Researcher: The binder covers the edge of a strand near the N-terminus of aralkylamine N-acetyltransferase from Caenorhabditis, along with a neighbouring helix and the C-terminal tail.

The target sequence is: MQQKLIFRQAEKSDAPAILEYLLEHFFPEEPCSKALHLHISEIEPIYESLIDRCLNFPFSTVVVTDSGDIVACLLNSIWRRADLSSDGADYEAEEGATENMTKFLKMLNQCHEDFWSLSPSDIHVVLHREISSVSDGFKRQGIATKMLTANMEKQKIDDYCVGGVISETSSHANQILLEKNGFKCLKEIPYSSILDSQGNQILKTDDGAQGLRLNLKRIEHFKLLD

The starting binder, an 88-residue minibinder, is: SDELKAFLQLMVQKVTENADLVQEAYEEVTGEEWEDDQFIFGIPSEKFKGKLLVEVDDVFFLASYDPETDEVNMEYLDDEELEELLSN

Predicted starting complex, target first:
């Protein structure tokens, strides 16, 4: 008998379970973290910060079994053009971070640093997909596709004045998912351009992705629950 | 409203624990067997007055929870009832 899966809004009380999920199911398979051999102790504070920020907004999803176990999640936050600071956009490595962790964060910052200049000028607020993950045993059941619009009811979208959805994609699977669902790639940072101090390429992923992509879809192109 | 929000969170938990009732309600309304590409969406809102909106493949129910009996109940909403609920 197949387990029944429930999509629901993530709440602040979910934060510990979401962190446990990400460390167990997302981190080991995230192509850049895997290729750079990042340590769990280096990534855990980043995930905690992302979870805390995303759960301040009502747009994140957890997918749970009837026993309450999380098997997938989508963490969404809000970016506003009027907030010209690095609000949620810039990552800083902790003191003593490895070279690979530092370069990973620098690549992430570089990917979105010029987002507002690349985006249409009539978009002032975006819903930012921070992390999208489906655990290995639940892949290829349409869960990632269903999460794309989960918890995006039209009234909430209008209340926040969301003009579009953005996402950075490191994995081939997520790049294909967004392309098939109408996202436009605004830029790509080639993985081959990430070099150590001696000029050697240090980032080669195992899933066929060529670089980190920045993707955008305008909100009027979504079909949302009224 | 802090009490209403806490009750809605409990409601989501109770519907999650009773997903078989959602399957039964869906199958009674549609006459179709549950399939492995069907998912349950729990949609909370303060405007639903202590109930949870539940969706499976564009079929909607209003879920209620009775804490005295620990029972979850599913009430099917047709298109007119759904529109009325969402417009308030």

How do they meet?

Modeller: The binder's first strand pairs with the target's L5 and F7, while its first helix lies over the target's K4, I6 and R8. These structures, and the effect of every mutation, are computed rather than measured. Each mutant is compared with the parent, the best binder so far.

Researcher: Evaluate the effect of I40→F on affinity for the target.

Modeller: Predicted affinity decreases sharply, and the mutant has no reliable placement. In the parent's first strand, I40 makes backbone hydrogen bonds to the target's L5 and F7 and rests against its I6. Isoleucine suits a strand, and a bulkier ring may crowd the pairing.

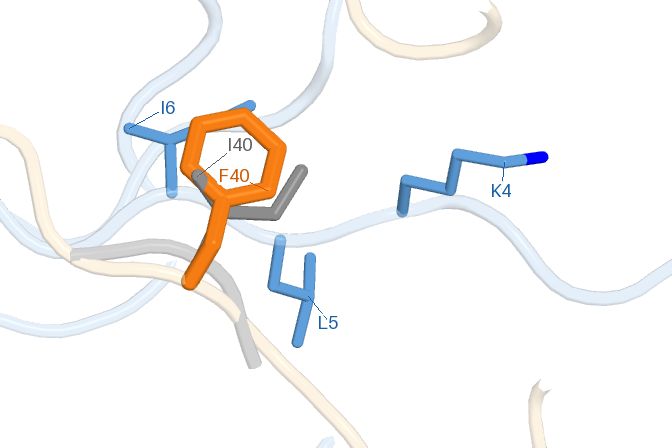
I40→F overlaid on the parent's pose near target K4, L5 and I6, with the old side chain gray, the new one orange and target residues blue. Here and below, any dashes link polar atoms that lie close in one sampled model; the text counts only contacts that most of the models share.

Researcher: If we make F39→S, do we lose affinity?

Modeller: Yes, predicted affinity falls steeply, leaving no dependable complex. F39, in the loop just before that strand, nestles among the target's L5, F7, I143 and K146. Small, polar serine presumably cannot fill this largely hydrophobic patch.

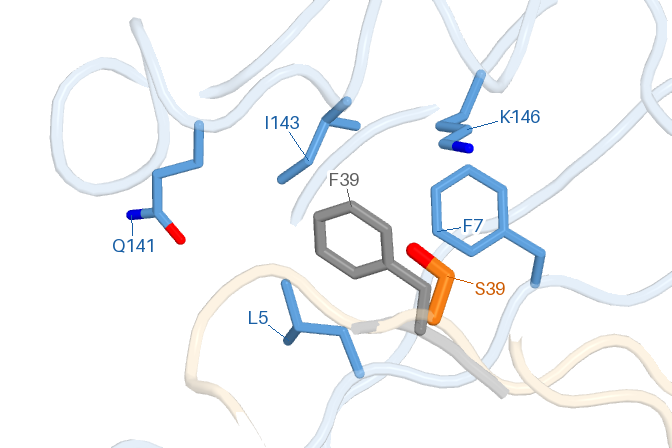
F39→S overlaid on the parent's pose near target L5, F7, I143 and K146.

Researcher: Describe the change in predicted affinity resulting from F60→Y.

Modeller: It rises, and this mutant becomes the parent. Either ring, on the binder's third strand, lies against L225 in the target's tail. Tyrosine's hydroxyl may suit a partly exposed site, but no new contact explains the gain.

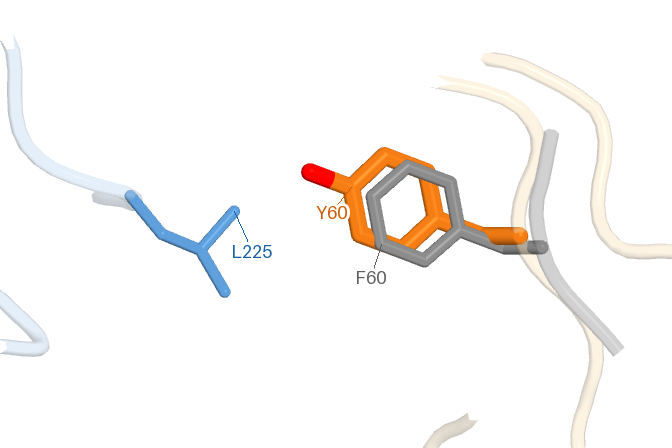
F60→Y beside target L225.

Researcher: Should I expect L21→V to leave binding intact, or change it?

Modeller: Expect a change much for the worse, with no convincing pose. L21, in the binder's first helix, has no lasting contact with the target, so the cause may be internal. Valine is shorter and less comfortable in helices, and could unsettle the fold.

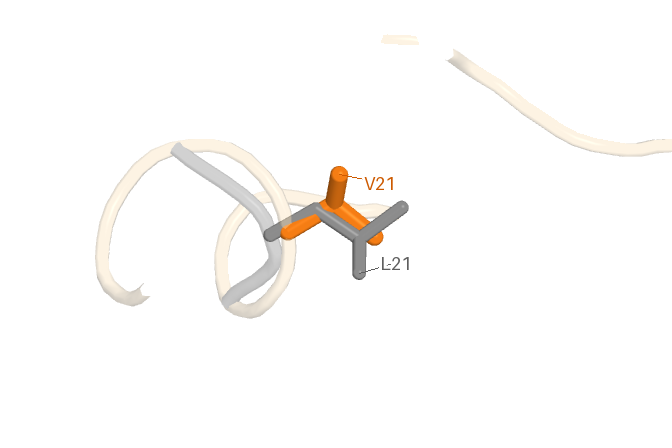
L21→V overlaid on the parent's pose, with no target residue near enough to draw.

Researcher: In the computational model, does Q9→K tighten or loosen the complex?

Modeller: It loosens the modelled complex. Both glutamine and lysine at this first-helix position touch the target's E11. Opposite charges might seem attractive, but no salt bridge appears, and the contacts leave the loss unexplained.

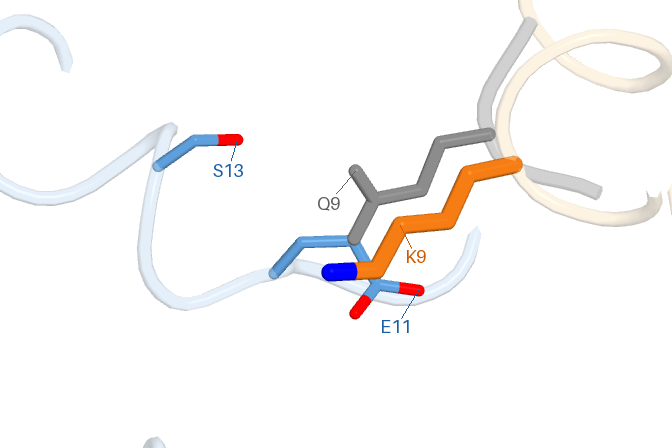
Q9→K near target E11 and S13.

Researcher: Does E17→Y strengthen the binder's hold?

Modeller: No, predicted binding gets much weaker, and the binder's position becomes uncertain. E17, also in the first helix, only grazes the target's D66. A large ring may be hard to accommodate between that helix and the target's strands.

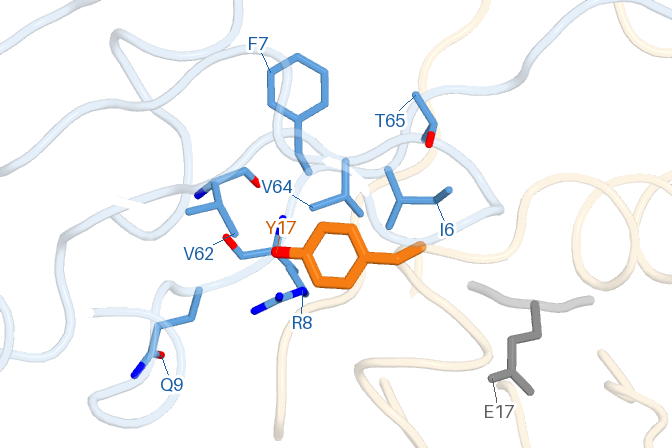
E17→Y overlaid on the parent's pose near target I6, R8, V64 and T65.

Researcher: What is the effect of F39→E on affinity?

Modeller: Predicted affinity decreases greatly, with no trustworthy pose. The phenylalanine's contacts include the target's positively charged K146, but also its L5, F7 and I143. A carboxylate is probably a poor substitute for a ring against those nonpolar side chains.

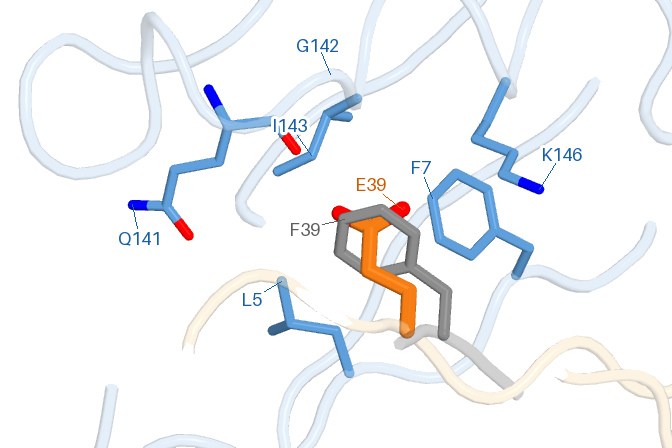
F39→E near target L5, F7, I143 and K146.

Researcher: If we make L4→D, do we lose affinity?

Modeller: Yes, predicted affinity falls a long way, and the binder finds no settled position. L4, early in its first helix, makes no consistent target contact. Aspartate is charged and a poor helix former, so it may disturb the binder's own packing.

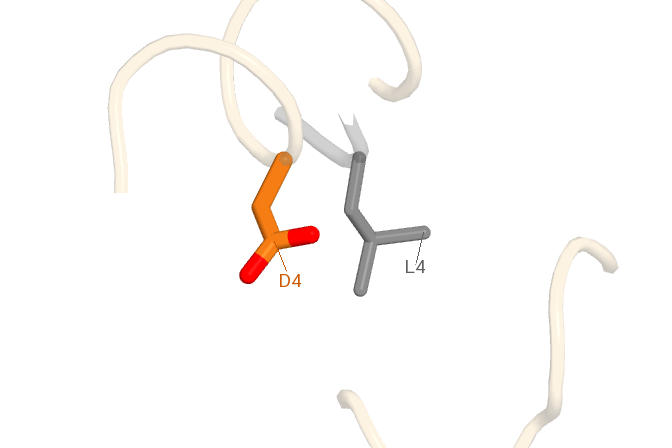
L4→D overlaid on the parent's pose, with no target residue near enough to draw.

Researcher: How does predicted affinity change with D36→Q?

Modeller: It falls. The binder's loop residue D36 sits against the target's Q2, whereas glutamine only brushes it. The shorter, charged aspartate may hold the loop in a more suitable shape.

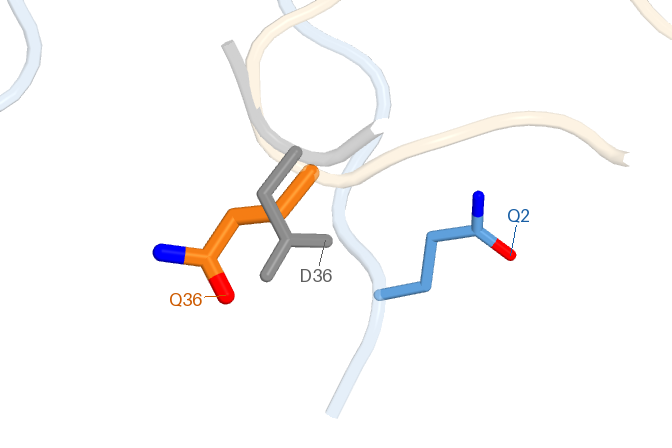
D36→Q beside target Q2.

Researcher: Should I expect F41→I to preserve binding, or change it?

Modeller: Expect it to become far worse, with no well-defined complex. From the binder's pairing strand, F41 leans on the target's F7 and K146. Isoleucine keeps the hydrophobicity, so the loss suggests that the ring's reach and flat face matter.

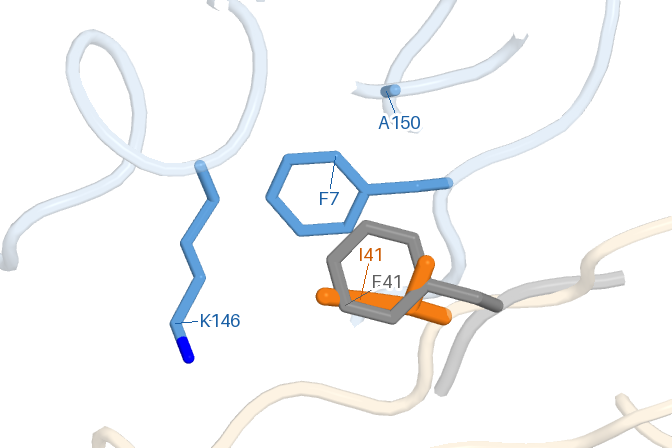
F41→I near target F7, K146 and A150.

Researcher: In the model, does Q23→E tighten or loosen the complex?

Modeller: It tightens the modelled complex and is carried forward alongside Y60. Q23, in the first helix, touches the target's K4 and hydrogen-bonds to it. Glutamate keeps the contact and forms a salt bridge, probably benefiting from nearly the same shape with a complementary charge.

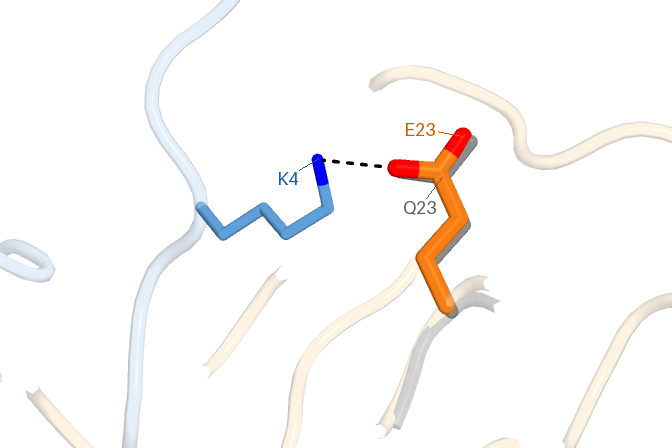
Q23→E beside target K4.

Researcher: Does G42→I strengthen the binder's grip?

Modeller: Yes, predicted binding strengthens greatly, making this the new parent. Glycine offers only its backbone pairing with the target's F7. Isoleucine retains that and adds hydrophobic contact with the target's I6, and its branched side chain probably steadies the strand too. Elsewhere, the binder's D36 gains a hydrogen bond to the target's Q2.

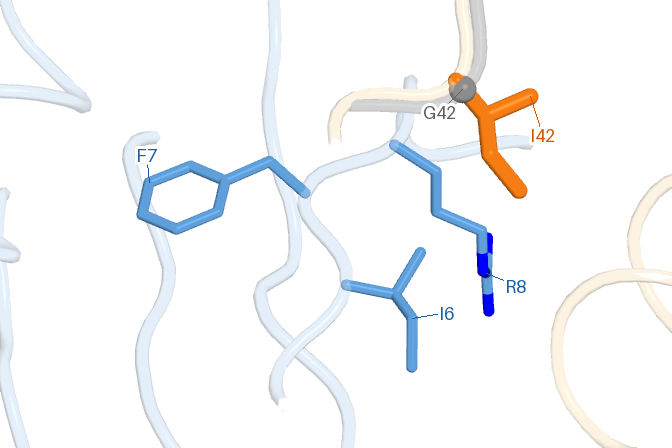
G42→I near target I6, F7 and R8.

Researcher: Evaluate the effect of E35→K on affinity.

Modeller: There is no discernible effect on predicted affinity, so the parent keeps E35. This loop residue only skims the target's Q2, and lysine makes no persistent contact. The position seems peripheral enough to tolerate a charge reversal.

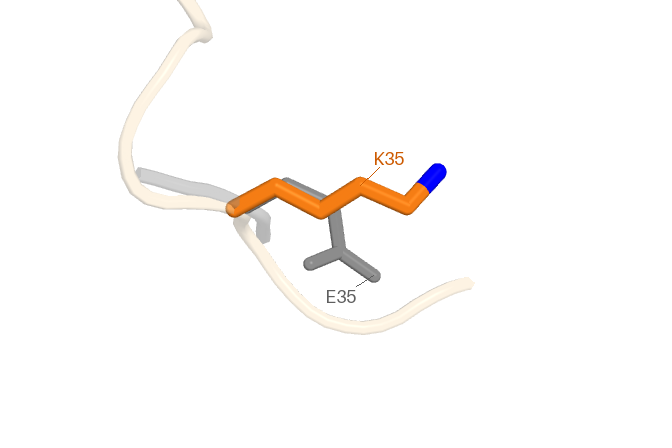
E35→K, with no target residue near enough to draw.

Researcher: If we make F39→E in the current parent, do we lose affinity?

Modeller: Yes, predicted affinity again falls heavily, though this time the complex is interpretable. Glutamate still touches the target's F7 and K146, even forming a salt bridge with the lysine, but gives up the ring's contacts with L5, Q141 and I143. The binder's D36 also loses its hydrogen bond to the target's Q2. The charge pair apparently cannot replace the lost packing.

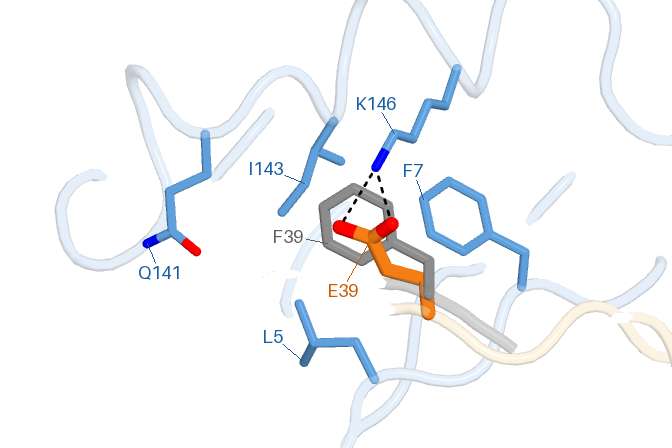
F39→E near target L5, F7, Q141, I143 and K146.

Researcher: Describe the change in predicted affinity from F39→V.

Modeller: It falls, though less than with glutamate. Valine keeps contact with the target's F7 and K146 but no longer reaches L5, Q141 or I143. Together with serine and glutamate, this suggests the patch needs both nonpolar character and size.

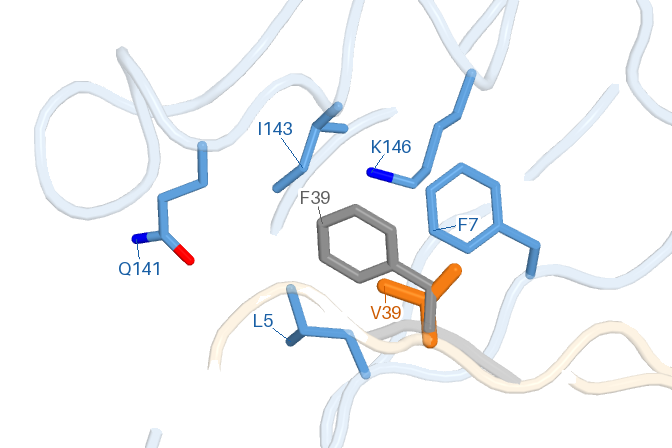
F39→V near target L5, F7, Q141, I143 and K146.

Researcher: Which design comes out best overall?

Modeller: The binder with Q23→E/G42→I/F60→Y, which has a confidently modelled interface and is predicted to bind far better than the starting design.

Its sequence is: SDELKAFLQLMVQKVTENADLVEEAYEEVTGEEWEDDQFIFIIPSEKFKGKLLVEVDDVYFLASYDPETDEVNMEYLDDEELEELLSN

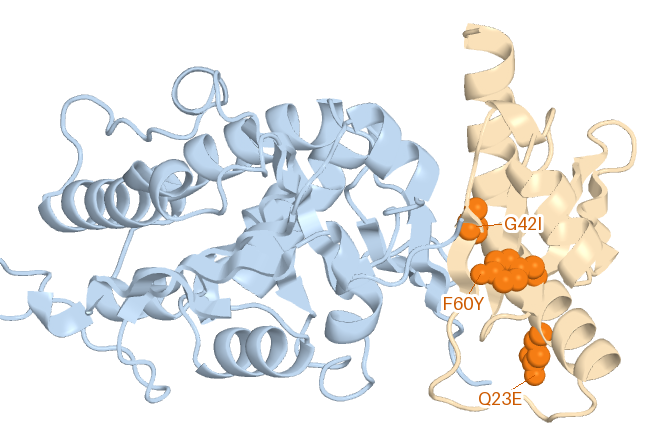
The whole final complex, with the target pale blue, the binder pale orange and side chains that differ from the start as orange spheres.

Researcher: What does this target want from a binder?

Modeller: The predictions favor a strand paired with the target's L5 and F7, with isoleucines at binder positions 40 and 42 against the target's I6. They favor phenylalanines at 39 and 41 covering the patch around the target's F7 and K146, and tyrosine at 60 against its L225. At the polar edge, they favor the binder's acidic D20 and E23 beside the target's K4, and aspartate at 36 beside its Q2, while 35 accepts either charge.

They disfavor smaller or charged replacements at 39, isoleucine at 41, added rings at 17 or 40, and lysine at 9. They also favor keeping the binder's L4 and L21, which probably support the interface through the fold.